# Nanobody substitutions against Coenzyme PQQ synthesis D

The target was Coenzyme PQQ synthesis D from Gloeothece, possibly a single domain of it. All structures and binding outcomes here came from a structure prediction model, and none was measured.

Target sequence: MLFKFRSDIKLYKFEDLGIVLDETKETCYILNQTATWLLSMMSEFVTLEDLSTLAKQKYQTETKDNIFFEIQEIMRYLSERNIIEVKFCGD

Starting nanobody: QVQLVESGGGVVQTGDSLMLSCTVSGHISNILLMGWFRQTPRKQREFVAAIIVLVGVTIYGNSVKGRFTVSRDNAKNMVYLRMNSLKPEDTAVYFCAVGEMTGEMKIQSPGYNYWGQGTQVTVSS

The predicted pose of the binder on its target:
Amino acid sequence: MLFKFRSDIKLYKFEDLGIVLDETKETCYILNQTATWLLSMMSEFVTLEDLSTLAKQKYQTETKDNIFFEIQEIMRYLSERNIIEVKFCGD
Amino acid sequence: QVQLVESGGGVVQTGDSLMLSCTVSGHISNILLMGWFRQTPRKQREFVAAIIVLVGVTIYGNSVKGRFTVSRDNAKNMVYLRMNSLKPEDTAVYFCAVGEMTGEMKIQSPGYNYWGQGTQVTVSS
């Protein structure tokens, strides 16, 4: 699967927080620092493995299991709210 | 305790301008949204305008877009609604509202955490 931030909604950054405004749902979402960074890495279609590799490089001294688990929870959160596009690859 | 007090309502003529203000007293440590809703006796509470306080982004209901402006004064803990080119259809009780910082917030839904008592605006033809 490939993931990308929706091009029709906006991300606003304030210090370490992100605010996503989805006008089609009339909803705003507050994102923590890790989620904001991940969303910024999805300007093009990427795999979960690509994101995990980028996260290891950014958080180089942290435990792998902690960062992988956090990424999975963030991706589930973003997907459930349709903040990211999902595309099947290998067709 | 948290209190929101609206002021600036009154009776005006079609085409007039009016500015409403809302003073927030008490302590709210996690404000995300400050906004305005309005209600007539026969209708549900309608979204008017809001500001996302951390980033200063404003959102307007379709019926007021281009005529109304929401703004705030951080130093005085106040939010304003400047209403231009008023029409009889704008006649309503106007309510100030504050939404707390949570994981997500429906900006145009009347699910805000704190509400004022409202101020009457009447636009004569």

Residues are numbered sequentially along each chain, without an antibody numbering scheme.

In the starting model, CDR3 ran alongside a target strand, with binder G103, M105 and I107 forming backbone hydrogen bonds to target I30, C28 and E26, respectively. Binder E104 formed a salt bridge with R81 on a target helix. CDR2 laid hydrophobic side chains over target Y12, F14 and I19, while L32 of CDR1 met target C28 and I30.

Each trial altered the best binder so far, called the parent, and was compared with it.

## Trial 1: L32F, V57K, E104A, K106Y

In the parent, L32 touched target C28 and I30, V57 met target Y12, and E104 engaged target Y29 and R81. Binder K106 only grazed target K25, E26 and T27. Together, the substitutions were predicted to diminish binding sharply, and they were dropped. The binder could no longer be placed reliably. Losing the salt bridge may have contributed, but no single change could be blamed.

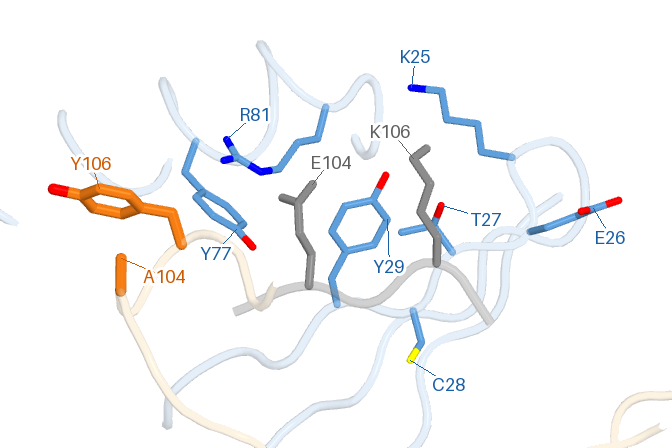
K106Y and E104A overlaid on the parent's pose near target E26, Y29 and R81, with old side chains gray, new ones orange and target residues blue. Here and below, any dashes link polar atoms that lie close in one sampled model; a bond that most other predictions lack is treated as absent in the text.

## Trial 2: I52P, L54F, G103D, I107P

Binder I52 and L54 shared target I19, with L54 also reaching target F14, while G103 and I107 bonded to the target strand. Computed binding fell steeply, and the parent stayed. No dependable pose emerged. Proline lacks an amide hydrogen and could have disrupted strand pairing at 107, though its effect was not isolated.

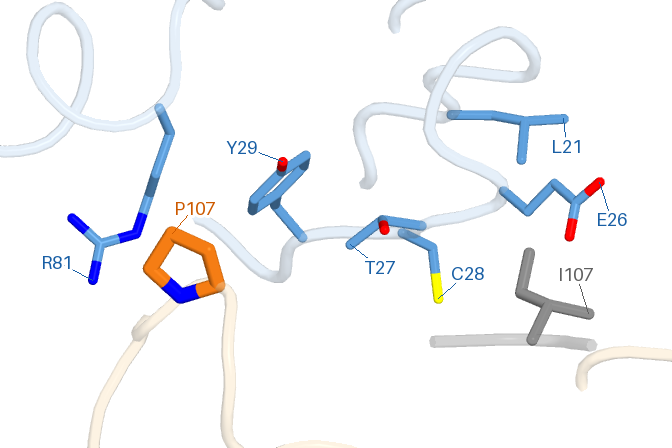
I107P superimposed on the parent's pose, beside target L21, E26, T27 and C28.

## Trial 3: E104Y

Binder E104 lay against target Y29 and paired with target R81. Tyrosine brought a predicted loss and was not kept. The variant's placement was uncertain, but a neutral ring cannot form a salt bridge, which suggests that the charge was useful.

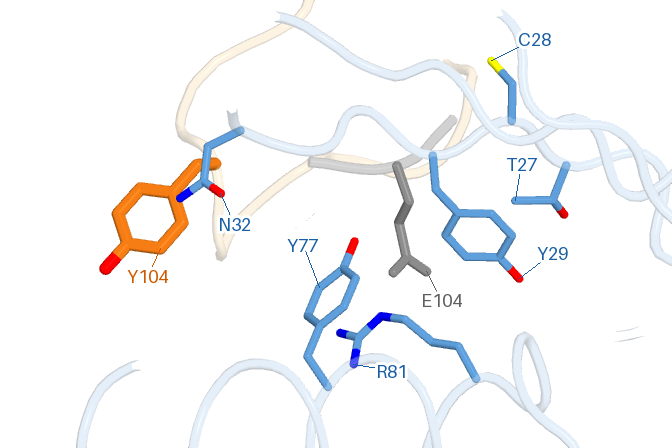
E104Y laid onto the parent's pose, near target Y29, Y77 and R81.

## Trial 4: I107R

Besides its backbone bond to target E26, binder I107 rested against target T27 and C28. With arginine, computed binding went far down, leaving the parent unchanged. The model settled on no clear arrangement. A long, charged side chain probably suited this partly hydrophobic patch poorly.

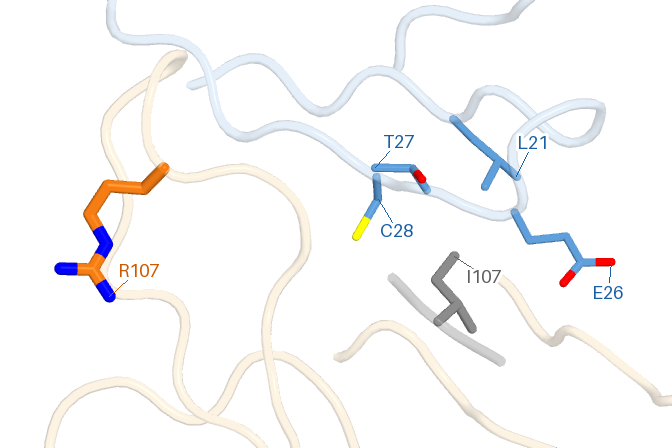
I107R overlaid on the parent's pose, with target L21, E26, T27 and C28.

## Trial 5: V55D

Binder V55 sat against target Y12 and I19. Aspartate produced a large predicted loss and was discarded. There was no trustworthy pose to inspect, but moving a carboxylate out of water and against these largely nonpolar groups would likely be costly.

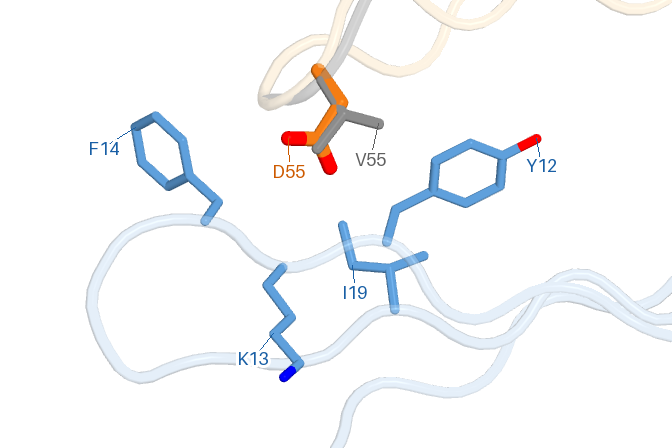
V55D placed on the parent's pose, near target Y12, F14 and I19.

## Trial 6: Q108T

Binder Q108 leaned against target E26. Threonine was predicted to boost binding, and this variant became the parent. T108 kept the contact and added a hydrogen bond to the same glutamate. Its short side chain may have presented a donor more precisely than the flexible glutamine could.

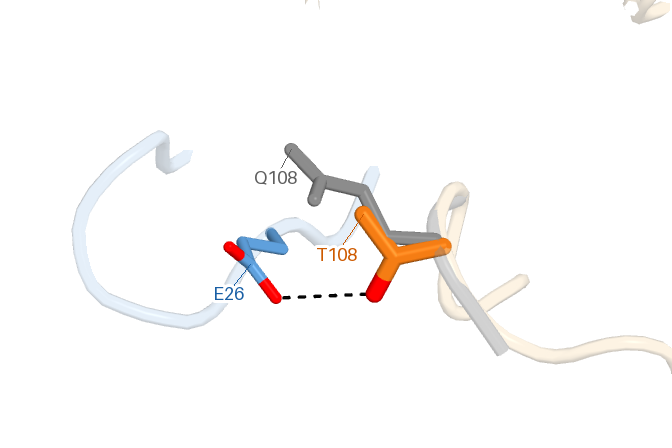
Q108T beside target E26.

## Trial 7: M105I

Binder M105 held target C28 through a backbone hydrogen bond. Computed binding was about level with isoleucine, so methionine stayed. The bond persisted, as might be expected of an interaction that uses only main-chain atoms.

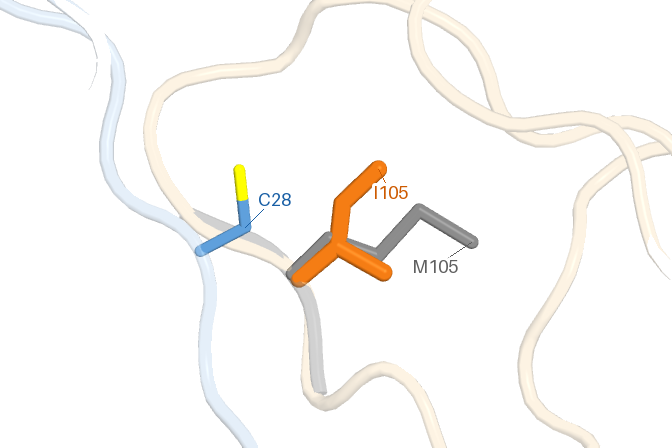
M105I next to target C28.

## Trial 8: I107F

In this parent, I107 contacted target E26, T27 and C28. Phenylalanine gave a predicted gain and was carried forward. The backbone bond to target E26 survived, and F107 traded contact with target C28 for target L21. Meanwhile, binder I52 replaced binder L32 against target C28. The ring's longer reach to a hydrophobic leucine plausibly explained the gain.

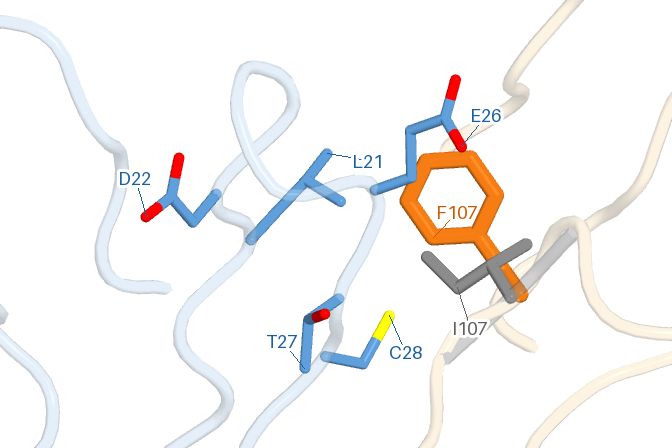
I107F among target L21, E26, T27 and C28.

## Trial 9: G103P

Binder G103 paired with the backbone of target I30. Proline left predicted binding essentially unchanged and was not adopted. The bond remained, presumably through the binder's carbonyl, which proline retains. Binder F107 gained contact with target E23, while binder M101 and K106 lost theirs with target I30 and E26, respectively.

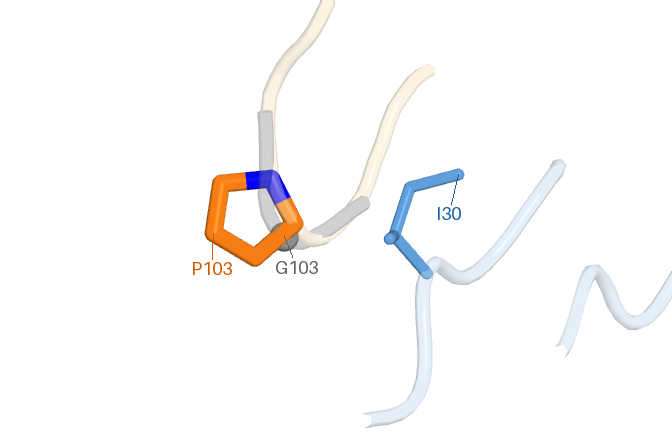
G103P alongside target I30.

## Trial 10: V55L, G103Y, F107L, T108V

Binder V55 touched target Y12 and I19, G103 bonded to target I30, F107 covered target L21, E26 and T27, and T108 bonded to target E26. The combination caused a steep predicted loss and was set aside. Its binding mode was unresolved. Valine lacks threonine's hydroxyl and leucine is smaller than phenylalanine, but any of the changes could have mattered.

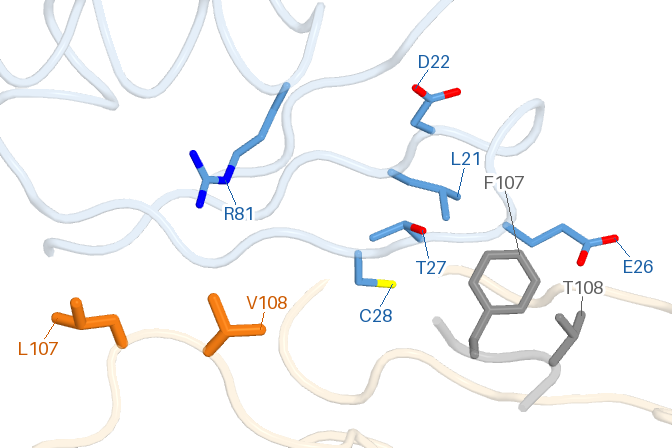
F107L and T108V superimposed on the parent's pose, near target L21, E26 and T27.

## Trial 11: T108H

Binder T108 touched target E26 and formed a hydrogen bond with it. Histidine was predicted to diminish binding greatly, so threonine remained. H108 still made both interactions, and binder K106 gained a hydrogen bond to target T27 while leaving target E26. Binder I52 lost target L21 and C28. The bulkier ring may have disturbed packing elsewhere, though the contacts did not clearly explain so large a loss.

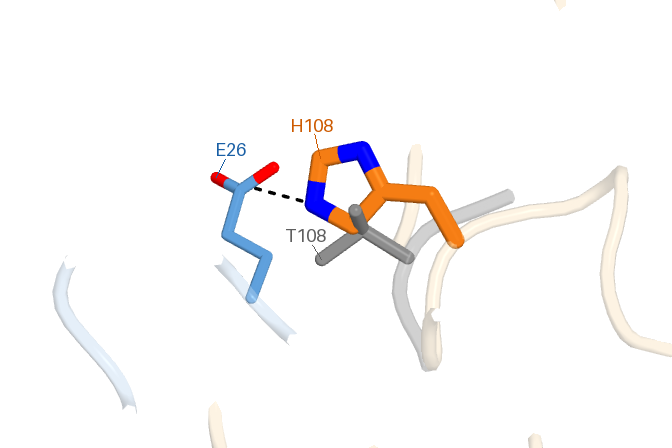
T108H next to target E26.

## Trial 12: T102E

Binder T102 only brushed target I30. With glutamate, computed binding held steady, and the parent was retained. E102 was just as peripheral, probably leaving its charge in solvent.

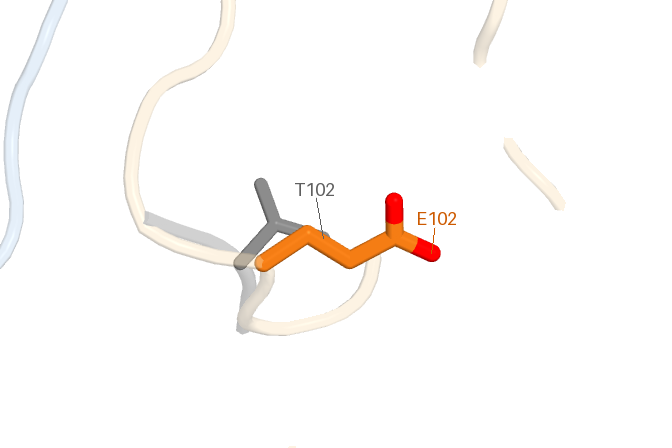
T102E, with no target residue near enough to be drawn.

## Trial 13: T102D, E104L, F107L, T108R

Binder T102 lay at the margin, whereas E104 engaged target Y29 and R81, F107 met target L21, E26 and T27, and T108 bonded to target E26. Computed binding dropped heavily, and nothing was kept. The complex was too uncertain to interpret. Removing the salt bridge, ring and hydroxyl together likely cost too much, though their shares were unknown.

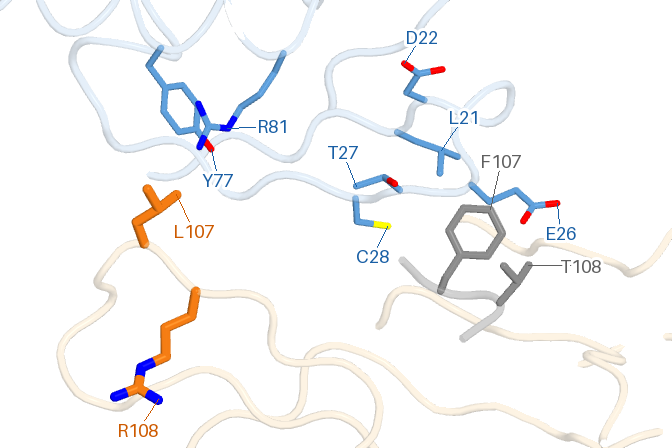
F107L and T108R laid onto the parent's pose, with target L21, E26, T27 and R81.

## Trial 14: V57R, G103A, E104D, F107W

Binder V57 met target Y12, G103 paired with target I30, E104 reached target Y29 and R81, and F107 lay over target L21, E26 and T27. A large predicted loss followed, and the parent stood. No reliable placement was found. Charge at 57, a shorter acid at 104 and an oversized ring at 107 were all possible causes.

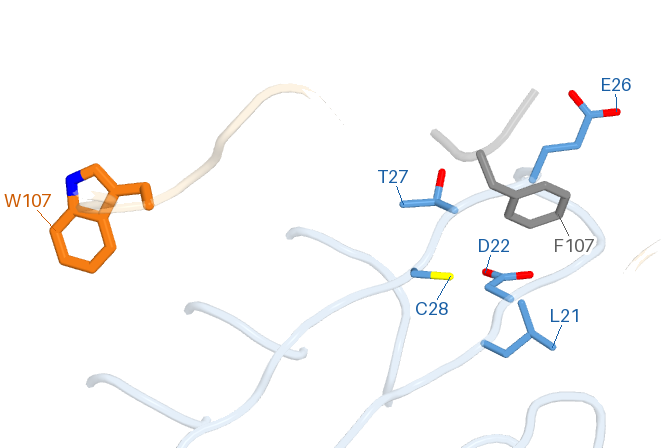
F107W overlaid on the parent's pose, beside target L21, E26, T27 and C28.

## Trial 15: G103F

Binder G103 contributed its main-chain bond to target I30. Phenylalanine made little difference to computed binding, and glycine stayed. The bond held, while contact with target C28 passed from binder I52 back to L32. As with proline, the position appeared to depend mainly on its backbone.

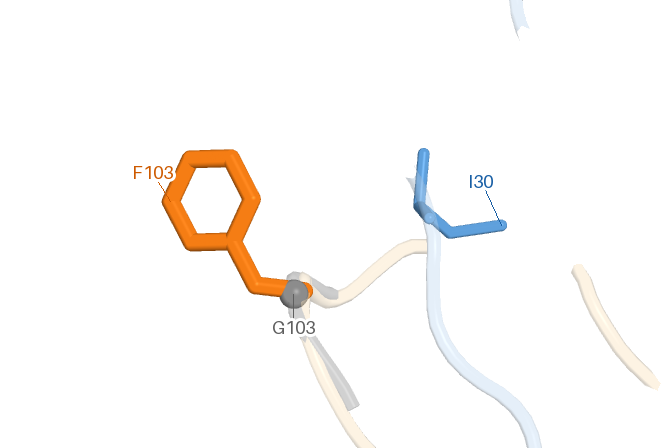
G103F beside target I30.

## Trial 16: L32F, T102E, G103P, F107Y

Binder L32 touched target I30, which T102 skimmed and G103 bonded to, while F107 rested on target L21, E26 and T27. Computed binding went up, and all four substitutions entered the parent.

F32 now reached target I19 and C28 as well as I30. The other three positions kept their contacts, and binder I52 lost target L21. Since T102E and G103P had each been neutral alone, broader hydrophobic coverage by F32 was a plausible cause, but it could not be separated from F107Y or a combined effect.

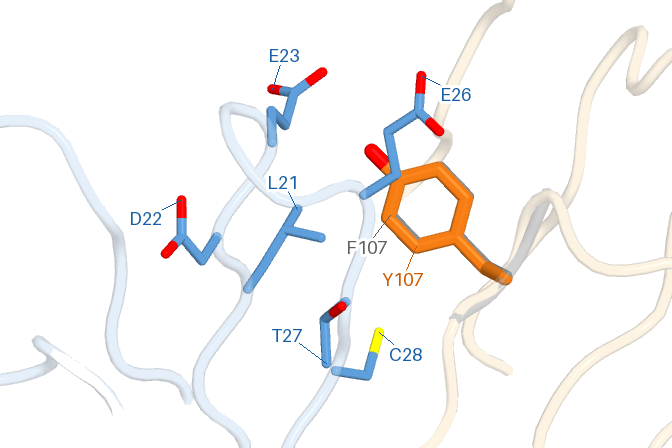
F107Y among target L21, E23, E26 and T27.

## Trial 17: V57L

Binder V57 rested against target Y12. Leucine was predicted to diminish binding severely and was rejected. The pose shifted, leaving L57 in only glancing contact with target Y12 and F14, and binder V55 moved from target Y12 to F14. Although still hydrophobic, the longer side chain apparently did not fit the original arrangement.

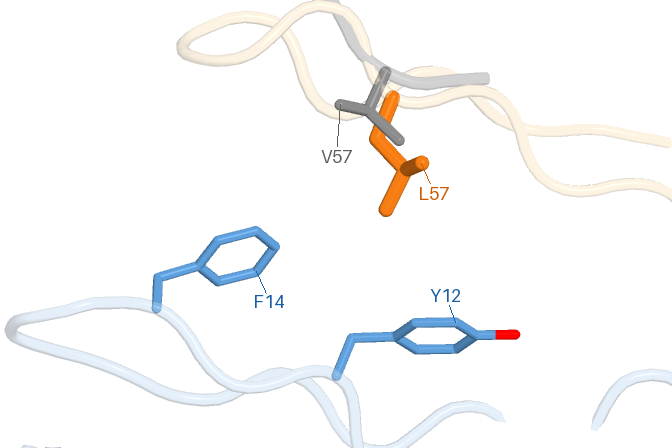
V57L near target Y12 and F14, with the parent laid onto the new pose.

## Trial 18: M105I

In the updated parent, M105 still paired with the backbone of target C28. Isoleucine gave neither a clear predicted gain nor a loss, and methionine was kept. The bond again survived, suggesting that either side chain could support the strand pairing.

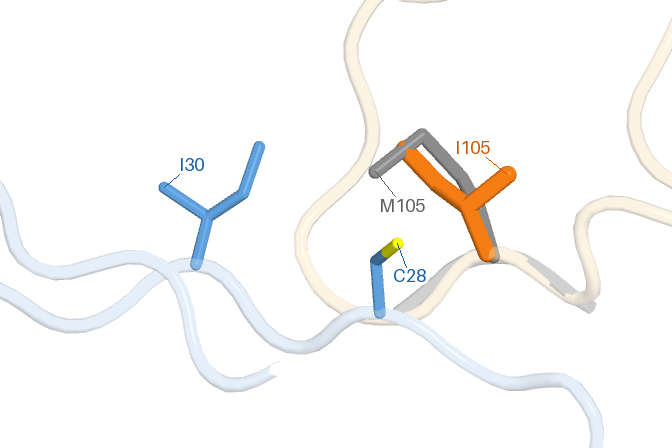
M105I with target C28 and I30.

## The final design

The best design came from trial 16. It carried L32F, T102E, G103P, I107Y and Q108T relative to the start and was predicted to bind far better, with a confidently modelled interface.

Final nanobody: QVQLVESGGGVVQTGDSLMLSCTVSGHISNIFLMGWFRQTPRKQREFVAAIIVLVGVTIYGNSVKGRFTVSRDNAKNMVYLRMNSLKPEDTAVYFCAVGEMEPEMKYTSPGYNYWGQGTQVTVSS

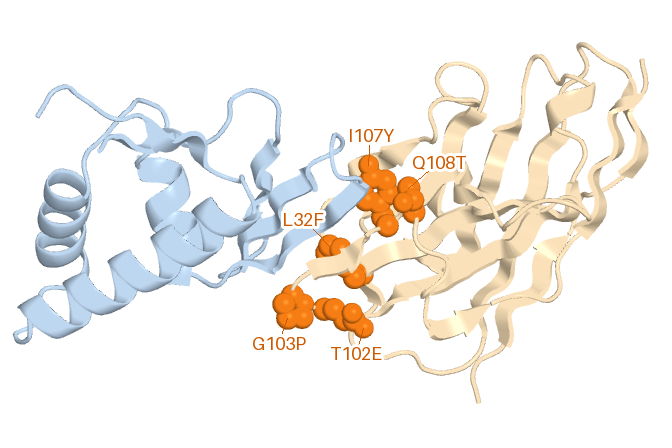
The final complex, with the target pale blue, the binder pale orange and side chains that differ from the start as orange spheres.

## What the predictions favor

The predictions favor a CDR3 whose backbone at 103, 105 and 107 pairs with target I30, C28 and E26. Along it, they prefer glutamate at 104 facing target R81, phenylalanine or tyrosine at 107 reaching target L21, and a compact threonine at 108 bonding to target E26. Binder positions 102, 103 and 105 tolerated the single substitutions tried.

They also favor hydrophobic coverage of target Y12, F14, I19, C28 and I30, supplied in the final binder by F32, I52, L54, V55 and V57, with I59 against target L21 and M101 against target L17 and I30.

The changes to avoid, each a predicted loss on its own, are aspartate at 55, arginine at 107, tyrosine in place of the acid at 104, and the extra bulk of leucine at 57 or histidine at 108.